The target is acyl carrier protein from Streptomyces bohaiensis, and the sequence may be one domain of it. Nothing described here has been made or tested in a laboratory: structures and outcomes alike are computed, and every effect on binding is a prediction.

Target, numbered sequentially: MNDQHAAATAGPSEDERAVQDWVLERLAAHLEVPVEQLPEDAVFTEVGLSSIRAVELVTEIEEQYDLELSPVLLYDHPSVLEVARRVTEARRGVAAGADG
Starting nanobody (VHH), also numbered sequentially rather than by an antibody scheme: EVQLVESGGGLVQTGGSLRLSCTASGSILNFKLIGWYRQVPGTQYELVAGIYNPILIVYEDSVKGRFTISRDNAKNTLYLQMNSLKPEDTGMYYCAGKEGGKIRRSWGQGTQVTVSS

Co-folded model of the target and the binder:
């Protein structure tokens, strides 16, 4: 067995998992497929999410979690887990304030 | 509060054209996202065409090449030119936008587009 850089690939925290699950369900809805057909860490572009549906999905996430995400997210070909981590970071940043 | 007012809907035959307008009571440059949504009865609103982060223009696949979104910043007006209309384009069309720093979208009252065969 190989050592790997597993720290970056460790499973999500409980808070991240809840966001990941919600985002995955919404992604499946936009793609009109059962959520079971998607990898848990689906990459939006690789599973066929169009640009317009990606804009809608980001908007839904912002409304669901009462936060604003950087537009850079759409340019970086995000995955469900990466989005979940960005949502969790945004929530922590708001709670911690600036330069904390 | 920004108000959005749509106009330009109506009845048109298949193959025809319509131009929808949406005038904002404030600057449309304040919108992170502004676009046209269509509601199909019993479903959520779906974005049909939008302008995101000033330079990204997105279209639903079924309207690409037939619909063109544009804006006149001096008039605070968003447009949707709808060409080669099909019966499946029938629906209530809403202008809506999300200002930077806001959570909720601002919505117009809608304009009906009906395409007959």
């Amino acid at each position: 067995m190989n050592d790997q850089h597993a720290a970056a690939t460790a499973g999500p925290s409980e808070d991240e998992r809840a966001v990941q699950d919600w985002v995955l369900e919404r992604l499946a809805a936009h793609l009109e497929v059962p959520v079971e057909q998607l990898p848990e860490d689906a990459v939006f572009t690789e599973v066929g999410l169009s640009s317009i549906r990606a804009v809608e999905l980001v908007t839904e996430i912002e409304e669901q979690y009462d936060l604003e995400l950087s537009p850079v997210l759409l340019y970086d070909h995000p995955s469900v887990l990466e989005v979940a981590r960005r949502v969790t970071e945004a929530r922590r940043g708001v709670a911690a304030g600036a330069d904390g | 509060e920004v108000q959005l007012v749509e106009s330009g809907g109506g009845l048109v035959q298949t193959g025809g054209s319509l131009r929808l307008s949406c005038t904002a009571s404030g600057s449309i440059l304040n919108f992170k996202l502004i676009g046209w949504y269509r509601q199909v009865p019993g479903t959520q609103y779906e974005l049909v065409a939008g302008i995101y982060n000033p330079i990204l223009i997105v279209y639903e696949d079924s309207v690409k090449g037939r619909f063109t979104i544009s804006r006149d910043n001096a008039k605070n007006t968003l447009y949707l030119q709808m060409n080669s209309l099909k019966p499946e384009d029938t629906g209530m069309y809403y202008c809506a936008g999300k200002e930077g720093g806001k959570i909720r979208r601002s919505w117009g009252q809608g304009t009906q587009v009906t395409v007959s065969s």

The first variant carries two changes, Y52F in CDR2 and I103V in CDR3. In the starting design, which serves as the baseline, Tyr52 lies against the target's Val55 and Leu74, while Ile103 sits against the target's Glu63, Asp66 and Leu67. The predicted effect is negative, so the baseline stands. The model cannot place this variant dependably, which leaves its contacts unknown. Both replacements are modest in size, and nothing in the structure separates or explains their effects.

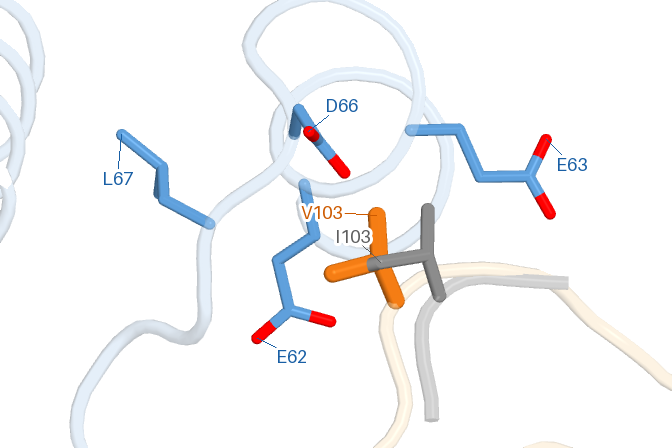
Close-up of I103V, with the old side chain in gray, the new one in orange and target residues Glu62, Glu63, Asp66 and Leu67 in blue. The close-ups each come from a single predicted structure, whose polar contacts are dashed; the text goes by what most predictions agree on, which may be fewer bonds.

Y52F appears again in the next variant, now paired with G100D in CDR3. Tyr52 has the contacts just described, and Gly100 only grazes the target's Glu68. The predicted effect is strongly negative, and the baseline is kept. Again there is no dependable placement to read contacts from. Asp100 would bring a negative charge close to the acidic Glu68, which may contribute, but the pair cannot be split.

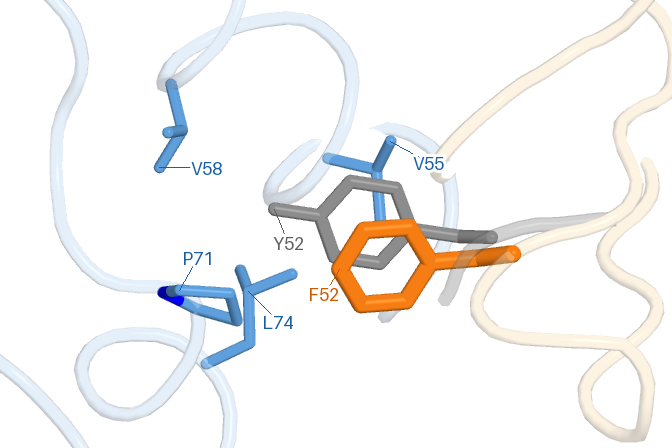
Close-up of Y52F, with target residues Val55, Val58, Pro71 and Leu74.

K32R is a single change in CDR1. Lys32 forms salt bridges with the target's Glu62 and Glu68, its side chain hydrogen-bonds to the backbone of Leu69, and it also rests on Pro71. The predicted effect is neutral, and the baseline is unchanged. Arg32 keeps both salt bridges and the hydrogen bond, trading the Pro71 contact for one with Glu68. Binder residues Leu47 and Val58 also reach the target's Val55. The retained positive charge probably accounts for the similar result.

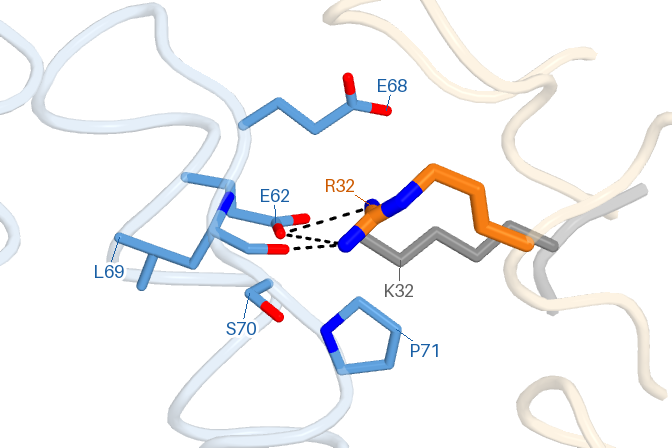
Close-up of K32R, with target residues Glu62, Glu68, Leu69, Ser70 and Pro71.

V58Y, also made alone, falls at the end of CDR2, where the binder's Val58 nestles against the target's Ser51 and Ile52. The predicted effect is negative; the baseline stays as it was. No trustworthy pose emerges, so the new contacts cannot be described. Tyrosine is much larger than valine and carries a polar hydroxyl, and one or both features may suit this spot poorly.

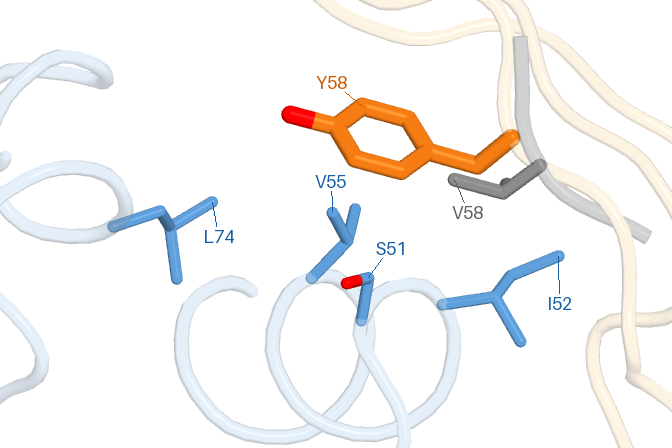
Close-up of V58Y, with target residues Ser51, Ile52, Val55 and Leu74.

Four changes come together in the following variant: L33V in CDR1, Y52S and N53K in CDR2, and I103V in CDR3. Leu33 touches the target's Val55, and Asn53 brushes Pro71 and Tyr75; Tyr52 and Ile103 have the contacts given earlier. The predicted effect is negative, leaving the baseline in place. The model offers no reliable arrangement. Three of the four side chains become smaller, so lost contact area is a plausible factor, but no single change can be blamed.

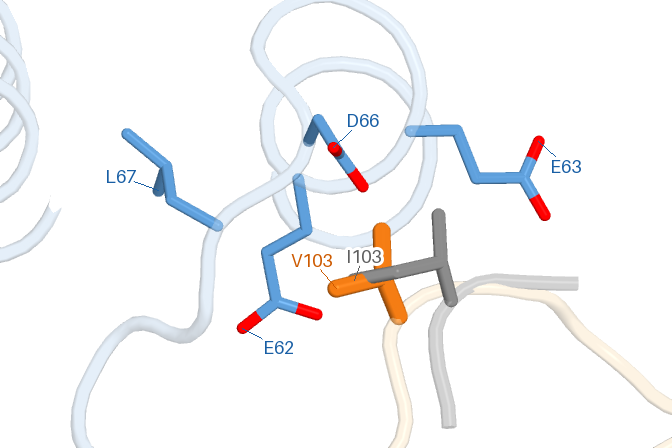
Close-up of I103V in the four-change variant, with target residues Glu62, Glu63, Asp66 and Leu67.

The next pair is L33S and Y52L. In the baseline both original residues touch the target's Val55, and Tyr52 also reaches Leu74. The predicted effect is strongly negative, and neither change is carried forward. The computed position is too uncertain to interpret. Ser33 is small and polar where leucine offered a nonpolar surface to Val55, a likely handicap, though the share owed to Y52L remains unknown.

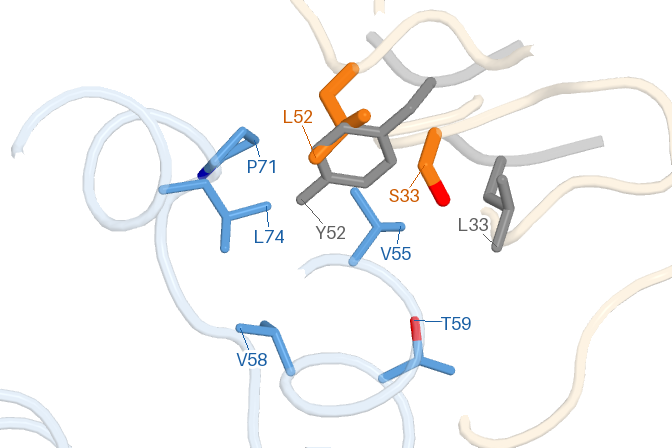
Close-up of Y52L and L33S, with target residues Val55, Val58, Thr59, Pro71 and Leu74.

N53W is tested by itself. Asn53, in CDR2, makes only slight contact with the target's Pro71 and Tyr75. The predicted effect is positive, and the variant becomes the new baseline. Trp53 now covers Pro71 and Val72, and its backbone hydrogen-bonds to Tyr75. The neighboring Tyr52 gains contact with Tyr75 as well. The large aromatic side chain probably helps by offering more nonpolar surface than asparagine did.

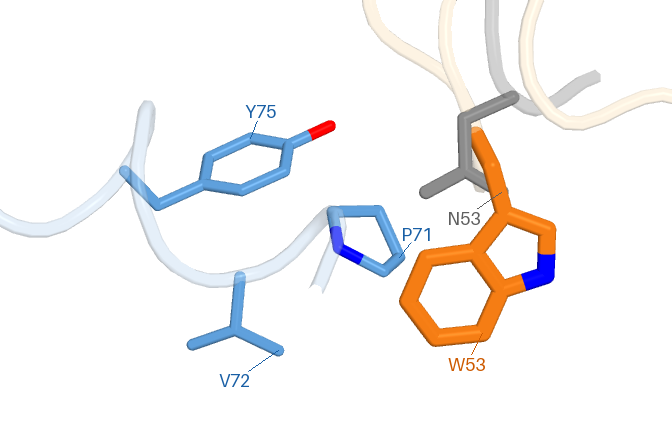
Close-up of N53W, with target residues Pro71, Val72 and Tyr75.

With Trp53 in place, K98Y alters CDR3. Lys98 forms a salt bridge with the target's Glu62 and lies alongside it. The predicted effect is strongly negative, so lysine stays in the baseline. The binder shifts on the target, and Tyr98 meets Thr59 instead. Tyr52 gains a hydrogen bond to Glu62 and the backbone of Lys102 gains one to Glu63, but Lys32 loses both salt bridges and its hydrogen bond. Tyrosine cannot replace the positive charge of lysine, which is the likeliest reason for the drop.

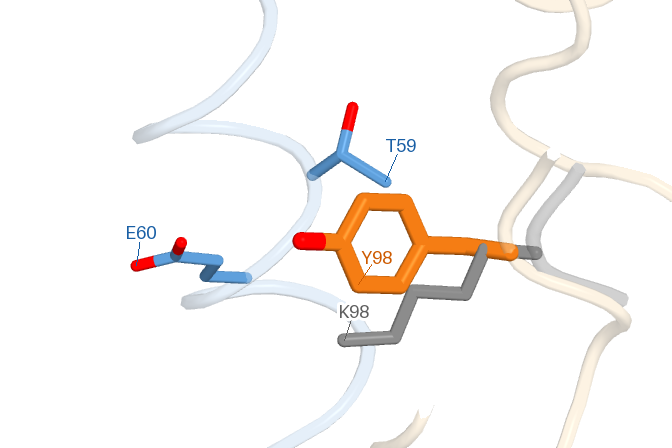
Close-up of K98Y, with the old binder laid onto the new pose and target residues Thr59 and Glu60.

The next variant combines Y52S, L56F and Y59S in CDR2 with E99Y in CDR3. In this baseline Tyr52 spans the target's Val55, Pro71, Leu74 and Tyr75. Leu56 grazes Tyr75, Tyr59 grazes Ile52, and Glu99 grazes Glu68. The predicted effect is strongly negative, and the baseline holds. Phe56 settles against Tyr75, but Ser52 and Tyr99 have no lasting contact with the target, and Ser59 still only grazes Ile52. Elsewhere, Lys32 loses its salt bridge with Glu68, while Leu47 and Trp53 lose backbone hydrogen bonds to Glu56 and Tyr75. Serine is probably too small to replace Tyr52, though the other changes may also matter.

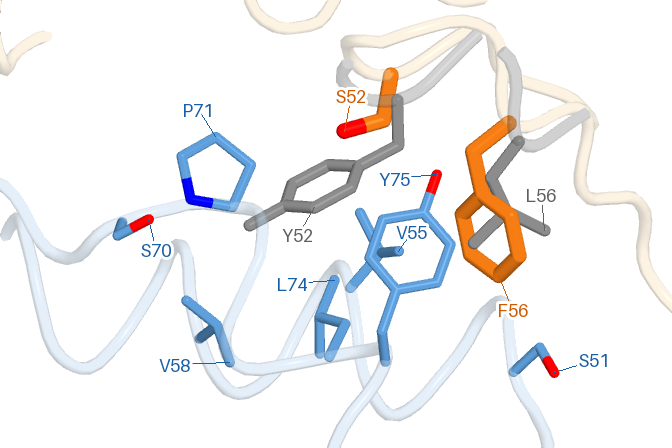
Close-up of Y52S and L56F, with target residues Ser51, Val55, Val58, Ser70, Pro71, Leu74 and Tyr75.

Two prolines enter together through K32P and I103P. Lys32 holds its salt bridges with the target's Glu62 and Glu68, its hydrogen bond to the backbone of Leu69 and its contact with Pro71; Ile103 rests on Asp66 and Leu67. The predicted effect is strongly negative, and both original residues remain. Without a dependable pose, the contacts cannot explain the loss or assign it to either proline.

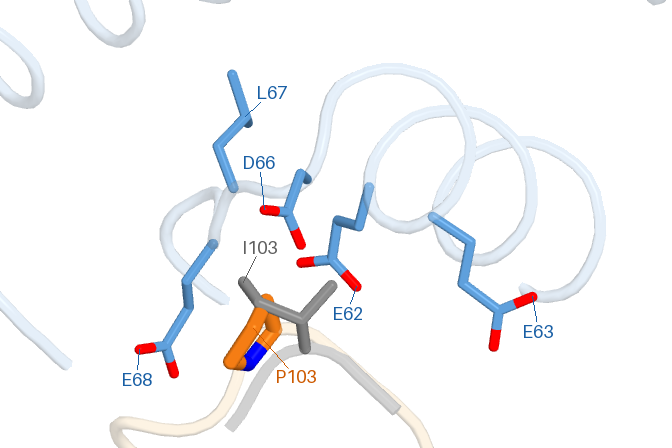
Close-up of I103P, with target residues Glu62, Glu63, Asp66, Leu67 and Glu68.

K32F and V58L make up the following variant. Lys32 has the contacts just listed, and the binder's Val58 touches the target's Ser51 and Ile52. The predicted effect is positive, and both changes enter the baseline. Phe32 gives up the salt bridges but lies against Glu68 and Pro71, while Leu58 keeps its old contacts and adds Val55. Tyr37 gains a hydrogen bond to Glu56 and Lys98 a salt bridge with Glu68, as Leu47 loses its contacts with Glu56. Leucine's slightly larger nonpolar side chain may help, but the contribution of each change is unresolved.

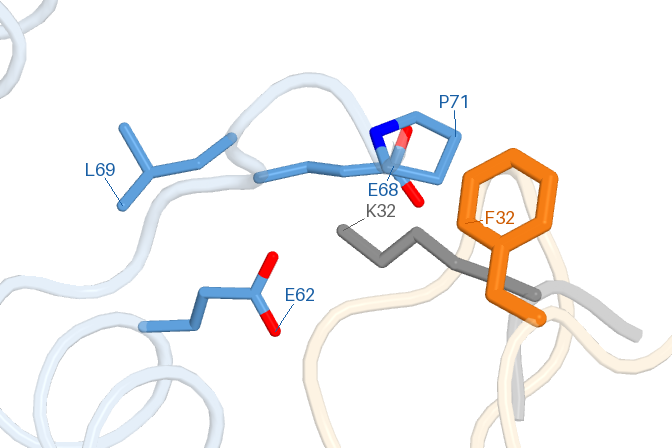
Close-up of K32F, with target residues Glu62, Glu68, Leu69 and Pro71.

Another four-change variant brings G50D and L56M in CDR2, with I103V and R104L in CDR3. Gly50 barely meets the target's Ile52, Leu56 lies on Tyr75, and Ile103 rests on Asp66 and Leu67. Arg104 forms a salt bridge with Asp66, touches Glu63 and hydrogen-bonds through its side chain to the backbone of Glu63. The predicted effect is strongly negative, so none of the four is kept. The pose is unreliable. Losing the positive charge of Arg104 beside acidic residues may be costly, but the variant does not isolate it.

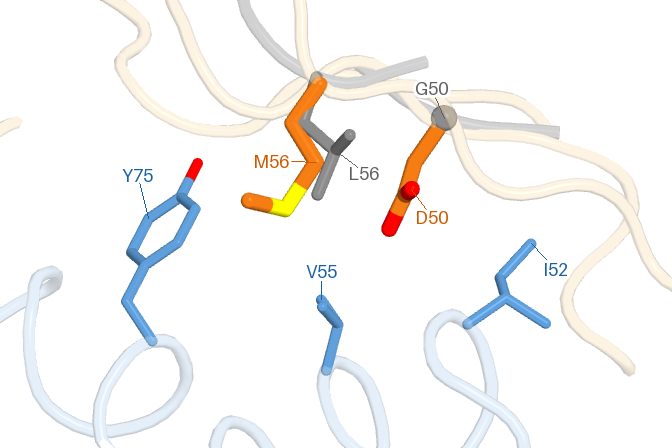
Close-up of L56M and G50D, with the variant laid onto the earlier design's pose and target residues Ile52, Val55 and Tyr75.

G100F is a lone change, at a CDR3 glycine that just reaches the target's Glu68. The predicted effect is negative, and glycine remains in the baseline. Phe100 does gain contact with Pro71, and Trp53 with Tyr75. At the same time, Phe32 moves out of contact with Glu68, and Lys98 loses its salt bridge there. In this background, the added aromatic contact probably does not repay those losses.

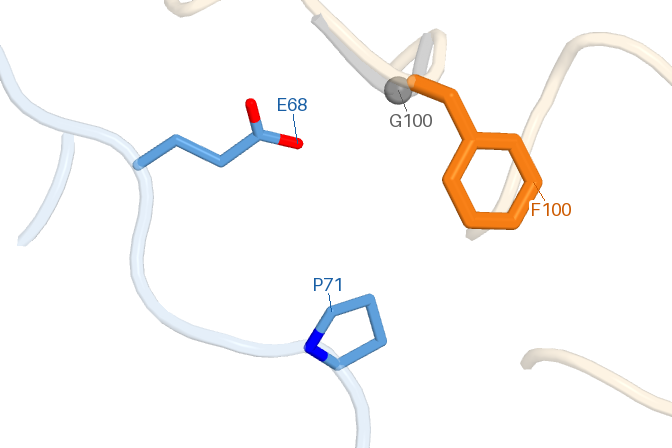
Close-up of G100F, with target residues Glu68 and Pro71.

Y52L returns, this time with K102R. Tyr52 touches the target's Val55, Pro71, Leu74 and Tyr75, and its side chain hydrogen-bonds to the backbone of Pro71; Lys102 just grazes Glu68. The predicted effect is strongly negative, and the baseline is retained. Leu52 keeps only Leu74 and Tyr75, while Arg102 still grazes Glu68. Phe32 loses Glu68, and Trp53 loses Pro71 and Val72. Leucine has no polar group to replace tyrosine's hydrogen bond, a likely part of the deficit.

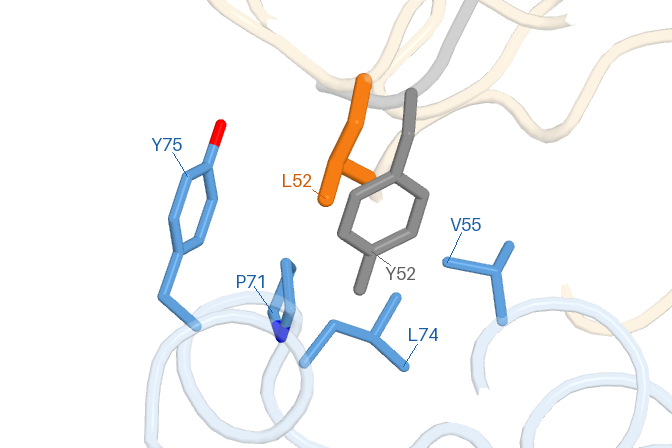
Close-up of Y52L, with target residues Val55, Pro71, Leu74 and Tyr75.

The next variant joins F32K, which restores the original lysine, with E99P, G100F and I103R. Phe32 touches the target's Glu68 and Pro71, Glu99 and Gly100 graze Glu68, and Ile103 lies on Asp66 and Leu67. The predicted effect is positive, and all four changes join the baseline. Lys32 regains a salt bridge with Glu62, the hydrogen bond to the backbone of Leu69 and contact with Pro71. Phe100 also meets Pro71, Arg103 sits against Asp66, and Pro99 still grazes Glu68; Lys98 loses its salt bridge with Glu68. Added positive charge near acidic residues probably helps, though the four effects cannot be separated.

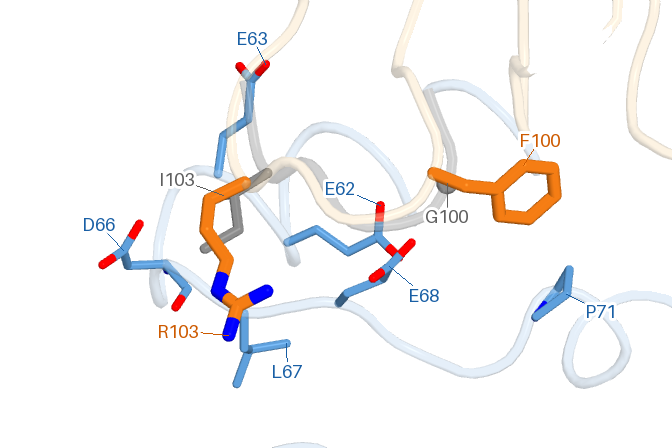
Close-up of I103R and G100F, with target residues Glu62, Glu63, Asp66, Leu67, Glu68 and Pro71.

N30L in CDR1 is combined with P54N in CDR2. Asn30 has no lasting contact with the target, whereas Pro54 rests on Tyr75. The predicted effect is negative, and the baseline does not change. Leu30 remains without contact, and Asn54 loses Tyr75. Tyr52 also gives up Tyr75 and its hydrogen bond to the backbone of Pro71, while Lys32 trades Pro71 for a salt bridge with Glu68. Leu33 gains Thr59 and Lys98 gains Glu63. Replacing nonpolar proline with polar asparagine may weaken the Tyr75 contact, but N30L cannot be excluded as a cause.

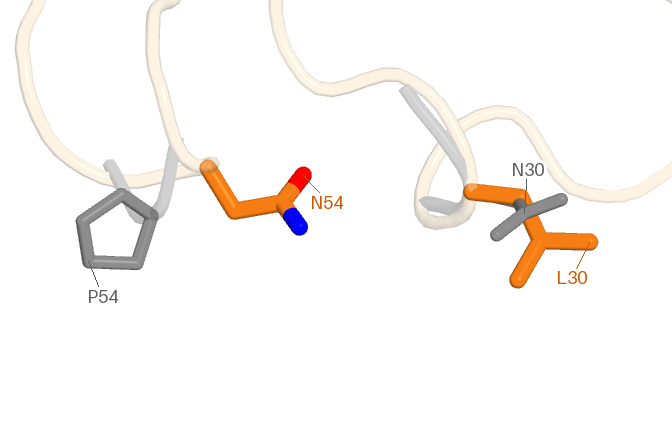
Close-up of P54N and N30L, with the old binder laid onto the new pose and no target residue close enough to be drawn.

Y52S is then paired with R104T. Tyr52 still spans the target's Val55, Pro71, Leu74 and Tyr75, with its hydrogen bond to the backbone of Pro71, and the side chain of Arg104 hydrogen-bonds to the backbone of Glu63. The predicted effect is strongly negative, and both original residues stay. Ser52 just grazes Val55, and Thr104 just grazes Glu63. Trp53 loses Val72 and its backbone hydrogen bond to Tyr75, and Leu56 loses Tyr75. New contacts from Lys32 to Glu62, and from Leu33 and Lys98 to Thr59, do not compensate. Both new side chains are much smaller, which fits the lost contacts.

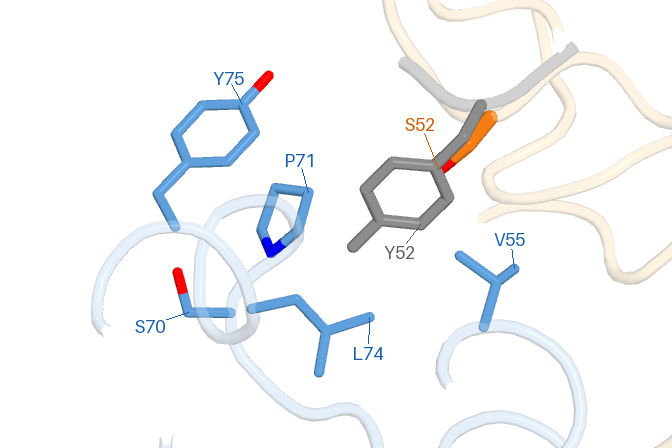
Close-up of Y52S, with target residues Val55, Ser70, Pro71, Leu74 and Tyr75.

The best design overall is the baseline carrying N53W, V58L, E99P, G100F and I103R, with Lys32 as at the start. Compared with the starting design, its predicted effect is strongly positive, and its modelled interface is confident.

Final nanobody: EVQLVESGGGLVQTGGSLRLSCTASGSILNFKLIGWYRQVPGTQYELVAGIYWPILILYEDSVKGRFTISRDNAKNTLYLQMNSLKPEDTGMYYCAGKPFGKRRRSWGQGTQVTVSS

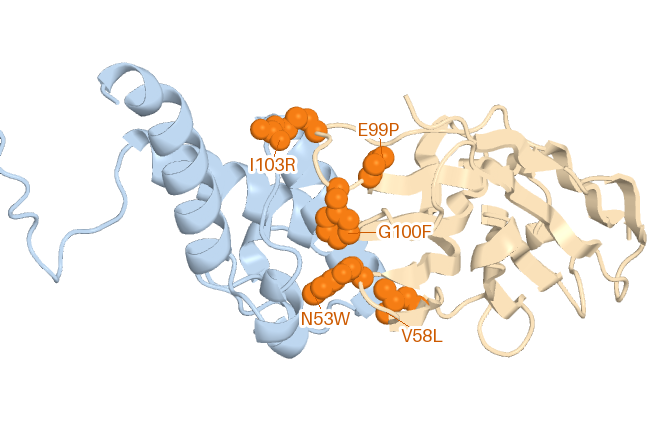
The whole final complex, with the target in pale blue, the binder in pale orange and the side chains that differ from the start as orange spheres.

The predictions favor a binder that matches two kinds of surface on this target. One is nonpolar and partly aromatic: Val55, Pro71, Val72, Leu74 and Tyr75. Here they favor a large aromatic residue at binder position 53, where tryptophan helps on its own. Tyrosine looks best at 52: phenylalanine, serine and leucine all appear in losing variants, though always beside other changes. Leucine at 33 and 56 and proline at 54 are also worth keeping, with the same reservation. At 58, a medium-sized nonpolar residue seems to fit; tyrosine alone is unfavorable, while leucine belongs to a favorable pair.

The other surface is acidic, formed by Glu56, Glu62, Glu63, Asp66 and Glu68. It calls for positive side chains. Lysine at 98 has the clearest support, since tyrosine alone is strongly unfavorable there. At 32, lysine and arginine are predicted to be equivalent, and phenylalanine is tolerated alongside V58L, so charge there is useful rather than essential. Arginine at 104 is favored less certainly, because both replacements came with other changes. Arginine at 103 is part of a favorable combination. Arg105, which bridges to Glu56 and Glu63 in the final model, was never varied.

Position 100 depends on its surroundings: phenylalanine is unfavorable alone beside Phe32, yet present in the best design with Lys32, Pro99 and Arg103. The predictions advise against removing the charge at 98, shrinking Tyr52 or placing tyrosine at 58. More tentatively, they caution against proline at 32 or 103 and a negative charge at 100.